Designing a nanobody against UPF0248 protein AYL30_005480

The target is UPF0248 protein AYL30_005480 from Candidatus Bathyarchaeota: MPKKPRSREIIEQILWDKRFKAEDYILSYVHRGAVGERRNIPLNRILNVKHSWISFIDEEGVESRIPLHRVVEIRNVKTGRRVWAKASA

The starting nanobody, numbered sequentially along its chain: QVQLQESGGGSVQAGGSLTLSCAASGYSIENSATGWFRQAPGKENEGVAAIGFDEDDITYADSVKGRFTISRDNAKDTVYLRMNSLKPEDTAIYYCASRYLNPEVFVPTKYWGQGTQVTVSS

Backbone model:
Amino acid sequence: MPKKPRSREIIEQILWDKRFKAEDYILSYVHRGAVGERRNIPLNRILNVKHSWISFIDEEGVESRIPLHRVVEIRNVKTGRRVWAKASA
Amino acid sequence: QVQLQESGGGSVQAGGSLTLSCAASGYSIENSATGWFRQAPGKENEGVAAIGFDEDDITYADSVKGRFTISRDNAKDTVYLRMNSLKPEDTAIYYCASRYLNPEVFVPTKYWGQGTQVTVSS
């Protein structure tokens, strides 16, 4: 059976592969705090991709980190297609 | 205006070495992440090596580990791919790509070069 790619592999494909426009993709992650709270970032704001975390940069140049284990979904916002989702929580 | 120019491609016998250059103009390479990709005839585009915004953030494809070295020279705005122990399977068009962080907008922009041919004969 083909193995499910890790979220990091999908993120890197979208960031580097010229067939993908990173501004068309959104990443959803669980923000600590309230139950069920998710935050979204556009993939074109991702800056660093490391083994266990990613960072993104806001409109004022402030970098924040997201642990990769908190990523729950990556979605194309123009088609609605989920290109990656975490297995059942 | 941002441009990427690859150079250093050519023909070499198996076991030989080549160094590819990716020269950036219109921006500082220091504010970018840069990668090398290749496409052999009839095959999909494949990532070869990348150097991140932090130049200690280096990745290699398994097929080239130990043979290829990526480096960045911020003073020359150039990223290099030193390729040693070349094999016929390394024959491809090699492309550099850059994710440049424009300081005015804080959103990385993706740029691609036009490619340089590497041919390794047995």
């Amino acid at each position: 059976m083909p193995k499910k790619p890790r979220s990091r592999e999908i993120i890197e494909q979208i960031l580097w592969d010229k067939r993908f426009k990173a501004e068309d993709y959104i990443l959803s992650y669980v923000h600590r705090g309230a139950v069920g709270e998710r935050r979204n970032i556009p993939l074109n704001r991702i800056l660093n991709v490391k083994h266990s975390w990613i960072s993104f940069i806001d409109e004022e140049g402030v970098e924040s980190r997201i642990p990769l284990h908190r990523v729950v979904e990556i979605r194309n916002v123009k088609t609605g297609r989920r290109v990656w989702a975490k297995a059942s929580a | 205006q941002v441009q990427l120019q690859e150079s250093g491609g050519g023909s070499v016998q198996a076991g030989g070495s080549l160094t590819l250059s990716c020269a950036a103009s219109g921006y500082s390479i220091e504010n970018s992440a840069t990668g090398w990709f290749r496409q052999a005839p009839g095959k999909e585009n494949e990532g070869v090596a990348a150097i991140g915004f932090d130049e200690d953030d280096i990745t290699y494809a398994d097929s080239v580990k130990g043979r290829f070295t990526i480096s960045r020279d911020n003073a020359k705005d150039t990223v290099y791919l030193r390729m040693n122990s070349l094999k016929p399977e390394d024959t491809a068009i090699y492309y550099c790509a850059s994710r440049y962080l424009n300081p005015e907008v804080f959103v990385p922009t993706k740029y691609w070069g036009q490619g340089t041919q590497v041919t390794v004969s047995s």

All structures and outcomes here are computed, not measured in an experiment.

Alanine 97, in the binder's CDR3 loop, rests against target Trp16. What happens on swapping alanine 97 to tryptophan?

Prediction: The swap is neutral, and the starting design remains the current lead. Trp97 still meets target Trp16. Binder Phe37 picks up target Asp17 and binder Ala50 reaches Trp16, but binder Ala33 and Arg99 lose Trp16, and Arg99 gives up its hydrogen bond to target Leu47. The gains and losses may cancel.

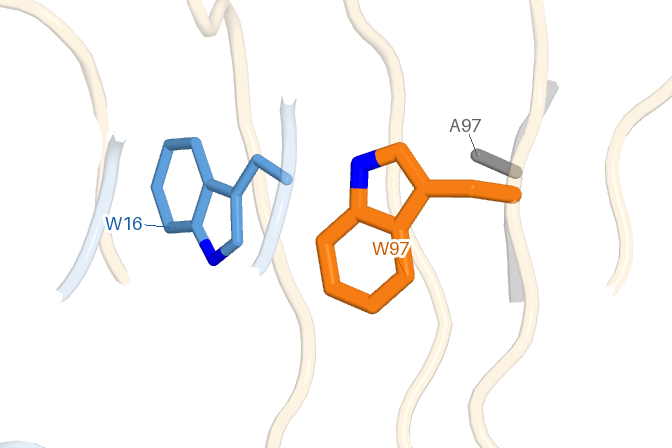
Alanine 97 to tryptophan beside target Trp16, with the old side chain gray, the new one orange and the target blue. The close-ups each come from a single predicted structure, whose polar contacts are dashed; only those that persist from model to model count as bonds in the text.

Binder Arg99, in CDR3, lies against target Leu15 and Trp16 and hydrogen-bonds to the backbone of Ile46 and Leu47. How does arginine 99 to valine fare?

Prediction: Computed binding goes down sharply, and the binder cannot be placed reliably. Valine's short hydrocarbon side chain offers no hydrogen bonds, so it probably cannot link these two stretches of the target.

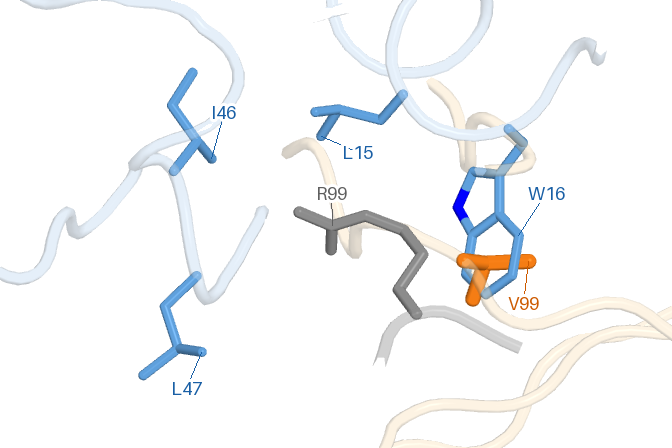
Arginine 99 to valine, overlaid on the earlier pose, with target Leu15, Trp16, Ile46 and Leu47.

Can a polar swap, arginine 99 to serine, serve those same contacts?

Prediction: This design ranks far lower, and its position on the target is uncertain. Serine can hydrogen-bond, but likely lacks the reach and positive charge that suit arginine to backbone oxygens.

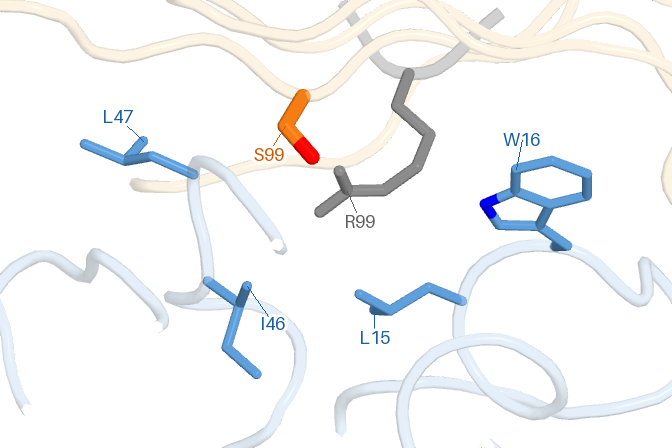
Arginine 99 to serine, with target Leu15, Trp16, Ile46 and Leu47.

In CDR2, binder Phe53 leans on target Leu47. What does phenylalanine 53 to aspartate do?

Prediction: It is expected to hurt, and no dependable binding geometry emerges. A small, charged carboxylate is presumably a poor partner for leucine.

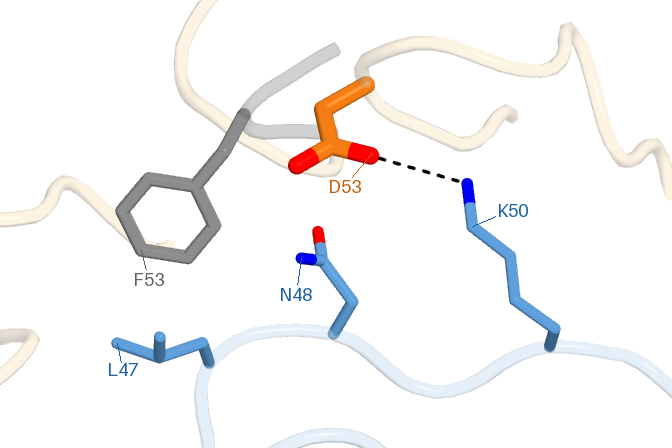
Phenylalanine 53 to aspartate, with target Leu47, Asn48 and Lys50.

Binder Phe106, in CDR3, covers target Ile57, Glu59, Glu60 and Gly61. What follows from adding a hydroxyl, phenylalanine 106 to tyrosine?

Prediction: Computed binding goes up, and this becomes the current lead. The ring keeps target Ile57, Glu60 and Gly61 but leaves Glu59, while binder Leu101 loses target Ile57. Tyr106 gains a hydrogen bond to target Arg45 through its own backbone, so the benefit may come from how the loop settles.

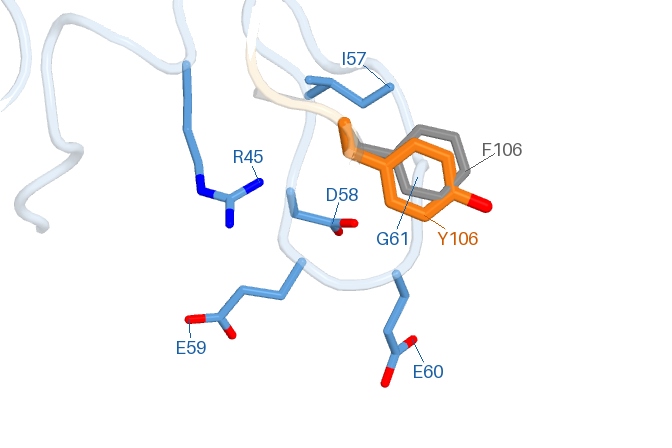
Phenylalanine 106 to tyrosine, with target Arg45 and Ile57 through Gly61.

In the current lead, Asp57 of CDR2 forms a salt bridge with target Lys50. What about aspartate 57 to arginine?

Prediction: The swap is predicted to be strongly deleterious, leaving the docking in doubt. Reversing the charge probably turns attraction to the lysine into repulsion.

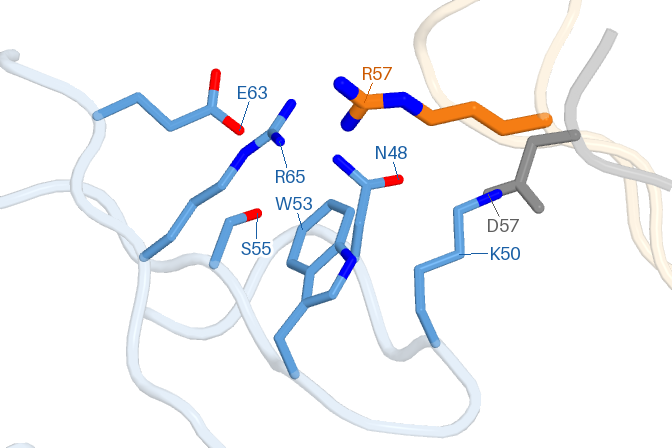
Aspartate 57 to arginine, with target residues including Asn48, Lys50 and Glu63.

Binder Ser98, in CDR3, only grazes target Trp16. How does serine 98 to arginine compare?

Prediction: It ranks far lower, with no trustworthy placement. So faint a contact does not explain the loss, though a long, charged side chain might disturb the loop.

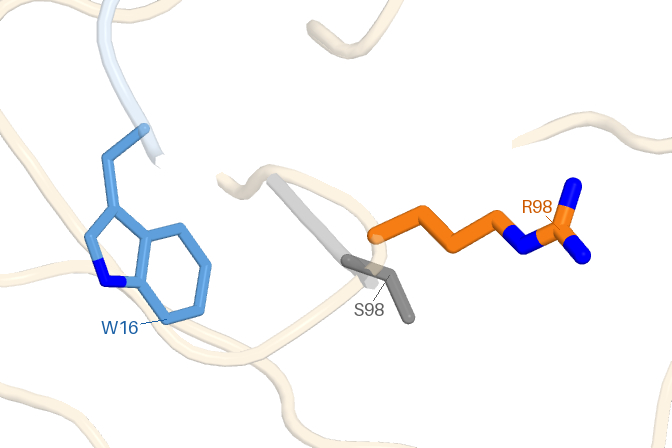
Serine 98 to arginine, overlaid on the earlier pose, with target Trp16.

Back at the binder ring facing target Leu47, what comes of phenylalanine 53 to isoleucine?

Prediction: Binding is predicted to weaken greatly, and the arrangement of the complex is uncertain. Hydrophobicity alone seems insufficient, and a flat aromatic face may fit where a branched chain does not.

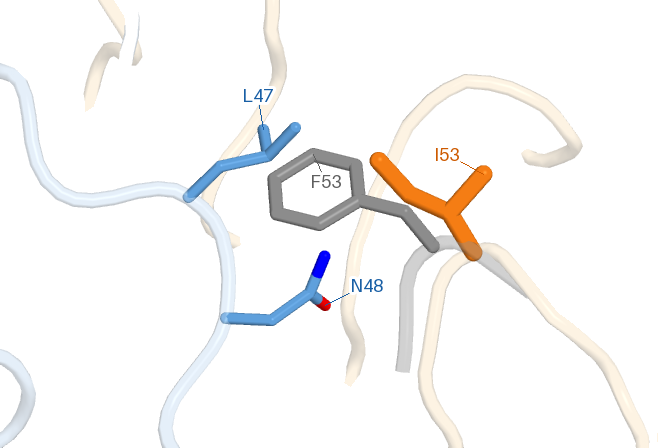
Phenylalanine 53 to isoleucine, with target Leu47 and Asn48.

Where binder Ser98 skims target Trp16, what is the effect of a hydrophobic swap, serine 98 to isoleucine?

Prediction: Computed binding goes down steeply, without a reliable pose to inspect. Isoleucine and arginine are both larger than serine, which suggests that room is limited here.

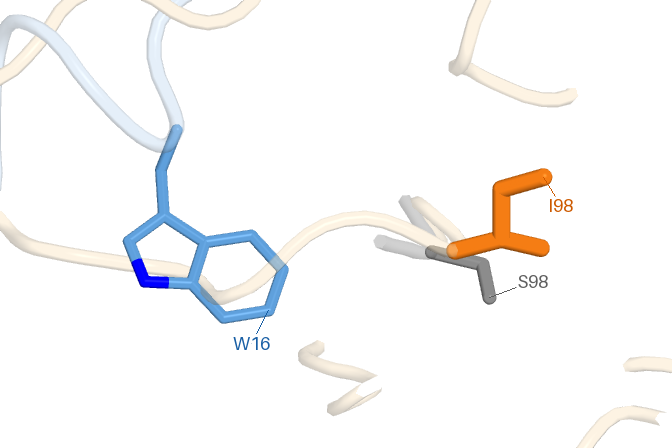
Serine 98 to isoleucine, overlaid on the earlier pose, with target Trp16.

Binder Pro108, in CDR3, touches target Leu47. What happens with proline 108 to valine?

Prediction: The swap is predicted to strengthen binding greatly, and it joins Tyr106 in the current lead. Val108 trades Leu47 for target Asn44, resting against it and forming a hydrogen bond between their backbones. Binder Leu101 regains target Ile57, and binder Tyr106 regains target Glu59. Proline has no backbone NH to donate, so supplying one may be what secures the loop.

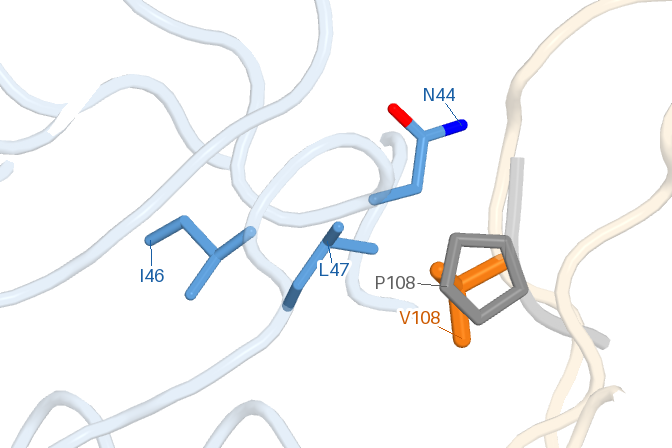
Proline 108 to valine, with target Asn44, Ile46 and Leu47.

Binder Phe53 still meets target Leu47. What does a larger ring do, phenylalanine 53 to tryptophan?

Prediction: The design ranks about the same, so phenylalanine stays. Trp53 keeps the Leu47 contact, consistent with either aromatic face serving.

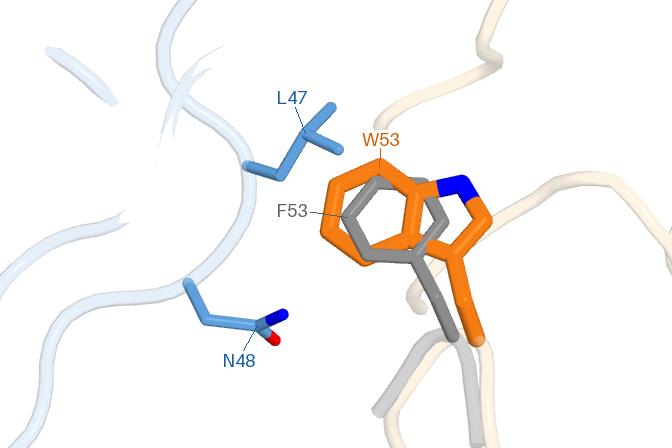
Phenylalanine 53 to tryptophan, with target Leu47 and Asn48.

Binder Gly35, in CDR1, hardly reaches target Trp16. How does glycine 35 to alanine fare?

Prediction: It is predicted to be neutral and is not kept. The added methyl meets Trp16, but apparently contributes little.

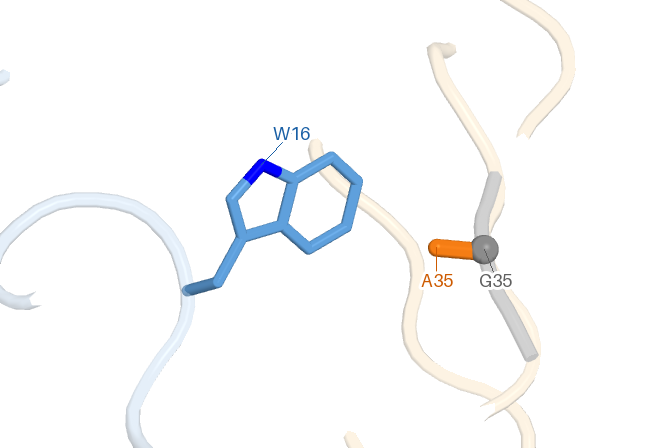
Glycine 35 to alanine, with target Trp16.

Binder Tyr106 lies across target Ile57 and Glu59 through Gly61, its backbone bonded to target Arg45. What about tyrosine 106 to glutamate?

Prediction: This swap is expected to hurt. Glu106 only brushes that patch, and the hydrogen bond disappears. Losing the ring and bringing negative charge near target Asp58, Glu59 and Glu60 may both contribute.

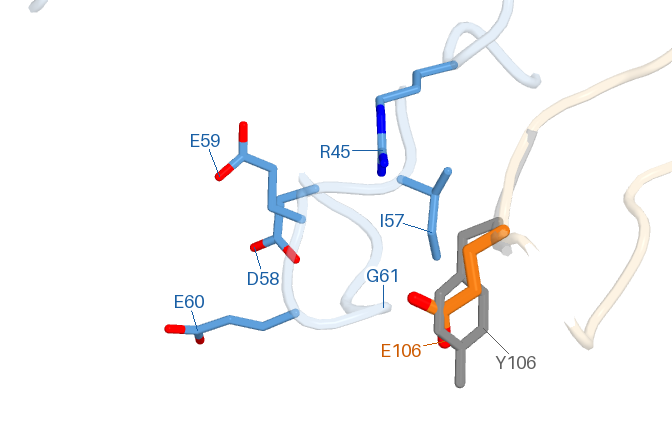
Tyrosine 106 to glutamate, with target Arg45 and Ile57 through Gly61.

With binder Gly35 at the fringe of target Trp16, what does glycine 35 to histidine bring?

Prediction: Computed binding is about unchanged, and glycine stays. His35 contacts Trp16 as alanine does, suggesting that this position has room but little to gain from filling it.

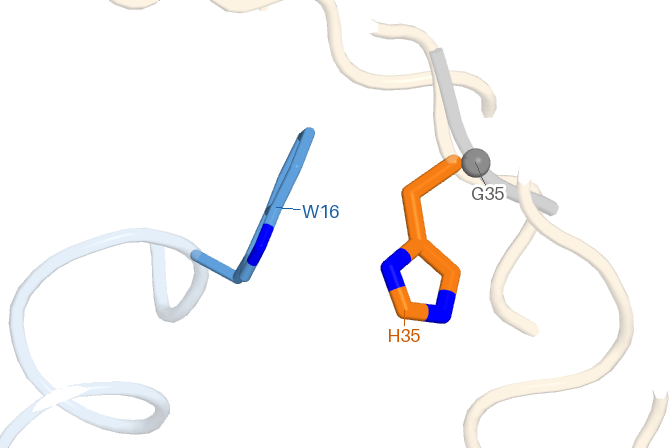
Glycine 35 to histidine, with target Trp16.

Binder Val107, in CDR3, sits against target Asn44 and Arg45. How does valine 107 to histidine compare?

Prediction: It ranks about level with the current lead and is not carried forward. His107 keeps both contacts and adds a hydrogen bond to Arg45, which may merely replace bonds to water.

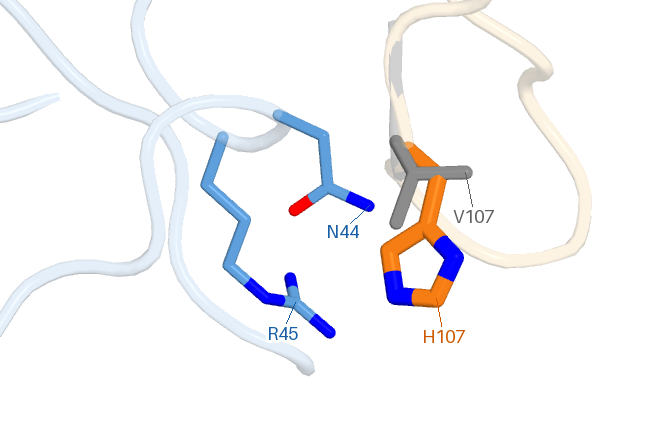
Valine 107 to histidine, with target Asn44 and Arg45.

Binder Val108 touches target Asn44 and pairs with its backbone. What follows from valine 108 to tyrosine?

Prediction: Binding is predicted to weaken greatly. Tyr108 keeps the backbone bond and spreads over target Asn44 through Leu47, so the contacts do not explain the drop. Accommodating the ring may strain the loop.

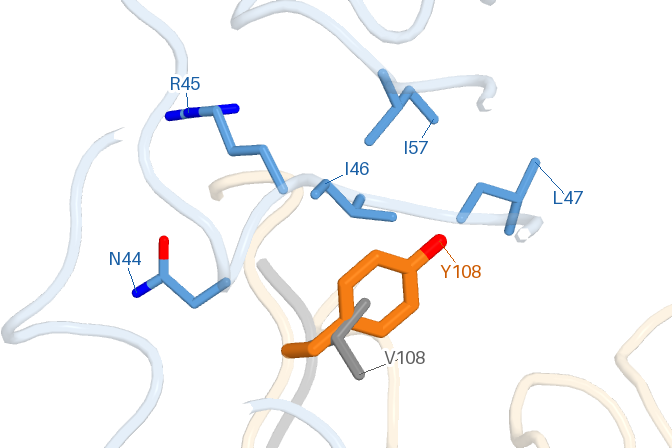
Valine 108 to tyrosine, with target Asn44 through Leu47 and Ile57.

Binder Lys110, in CDR3, hydrogen-bonds to the backbone of target Ile14, Leu15, Asp17 and Phe20 and lies along Leu15 and Trp16. What does lysine 110 to tyrosine do?

Prediction: Computed binding goes down sharply. Tyr110 touches target Trp16 and Lys18 and bonds to the Trp16 backbone, but the lysine's network is gone, and binder Trp112 loses its own bond to that backbone. A hydroxyl probably cannot replace an ammonium group nested among carbonyls at a helix end.

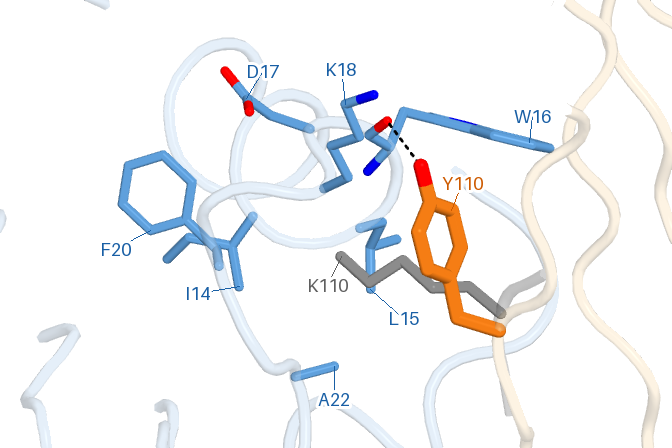
Lysine 110 to tyrosine, with target Ile14 through Lys18, Phe20 and Ala22.

Where binder Phe53 rests on target Leu47, what comes of phenylalanine 53 to asparagine?

Prediction: The design ranks lower. Asn53 leaves Leu47 and scarcely reaches target Asn48, although binder Trp112 gains contact with target Asp17. The missing aromatic surface is the likely cause.

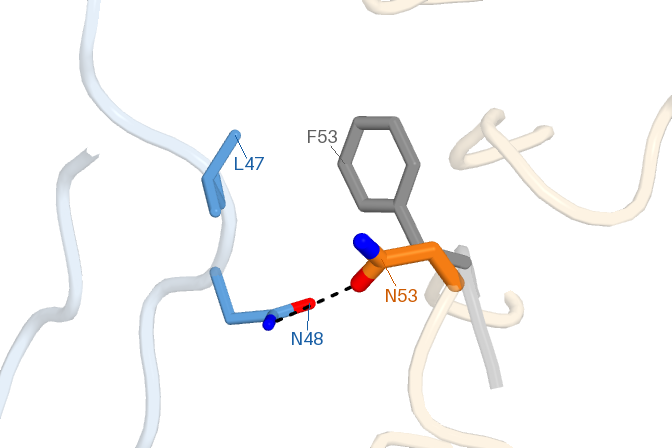
Phenylalanine 53 to asparagine, with target Leu47 and Asn48.

The best design carries phenylalanine 106 to tyrosine and proline 108 to valine, and ranks far higher than the start, with a confidently predicted interface: QVQLQESGGGSVQAGGSLTLSCAASGYSIENSATGWFRQAPGKENEGVAAIGFDEDDITYADSVKGRFTISRDNAKDTVYLRMNSLKPEDTAIYYCASRYLNPEVYVVTKYWGQGTQVTVSS

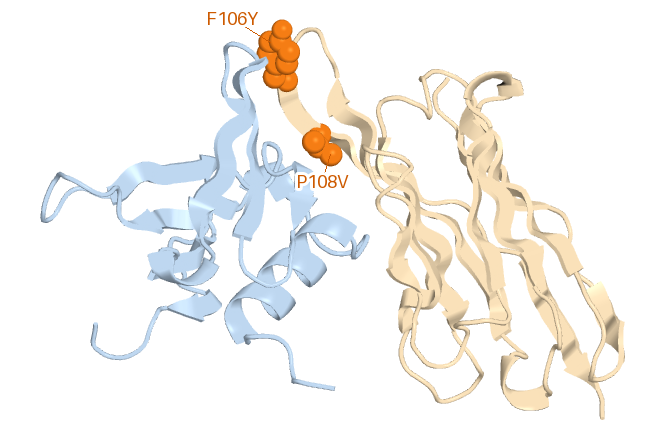
The final complex, with the target pale blue, the binder pale orange and the changed side chains, Tyr106 and Val108, as orange spheres.

Against this target, the predictions favor a binder that hydrogen-bonds to exposed backbone. Its long, positive Arg99 reaches target Ile46 and Leu47, while its Lys110 caps the helix end around target Leu15. At binder position 108, compact valine pairs with target Asn44 and is much preferred to proline or tyrosine. The predictions also favor tyrosine at binder 106 over the patch from target Ile57 to Gly61, phenylalanine or tryptophan at binder 53 against target Leu47, and aspartate at binder 57 opposite target Lys50.

Target Trp16 is already surrounded by binder residues, including Ala33, Phe37 and Ala97, and extra bulk at binder 35 or 97 brings no predicted gain, nor does an added hydrogen bond at 107. The binder changes to avoid, on these predictions, are shortening Arg99, replacing Lys110 with a ring, enlarging Ser98, removing the aromatic rings at 53 or 106, and reversing the charge of Asp57.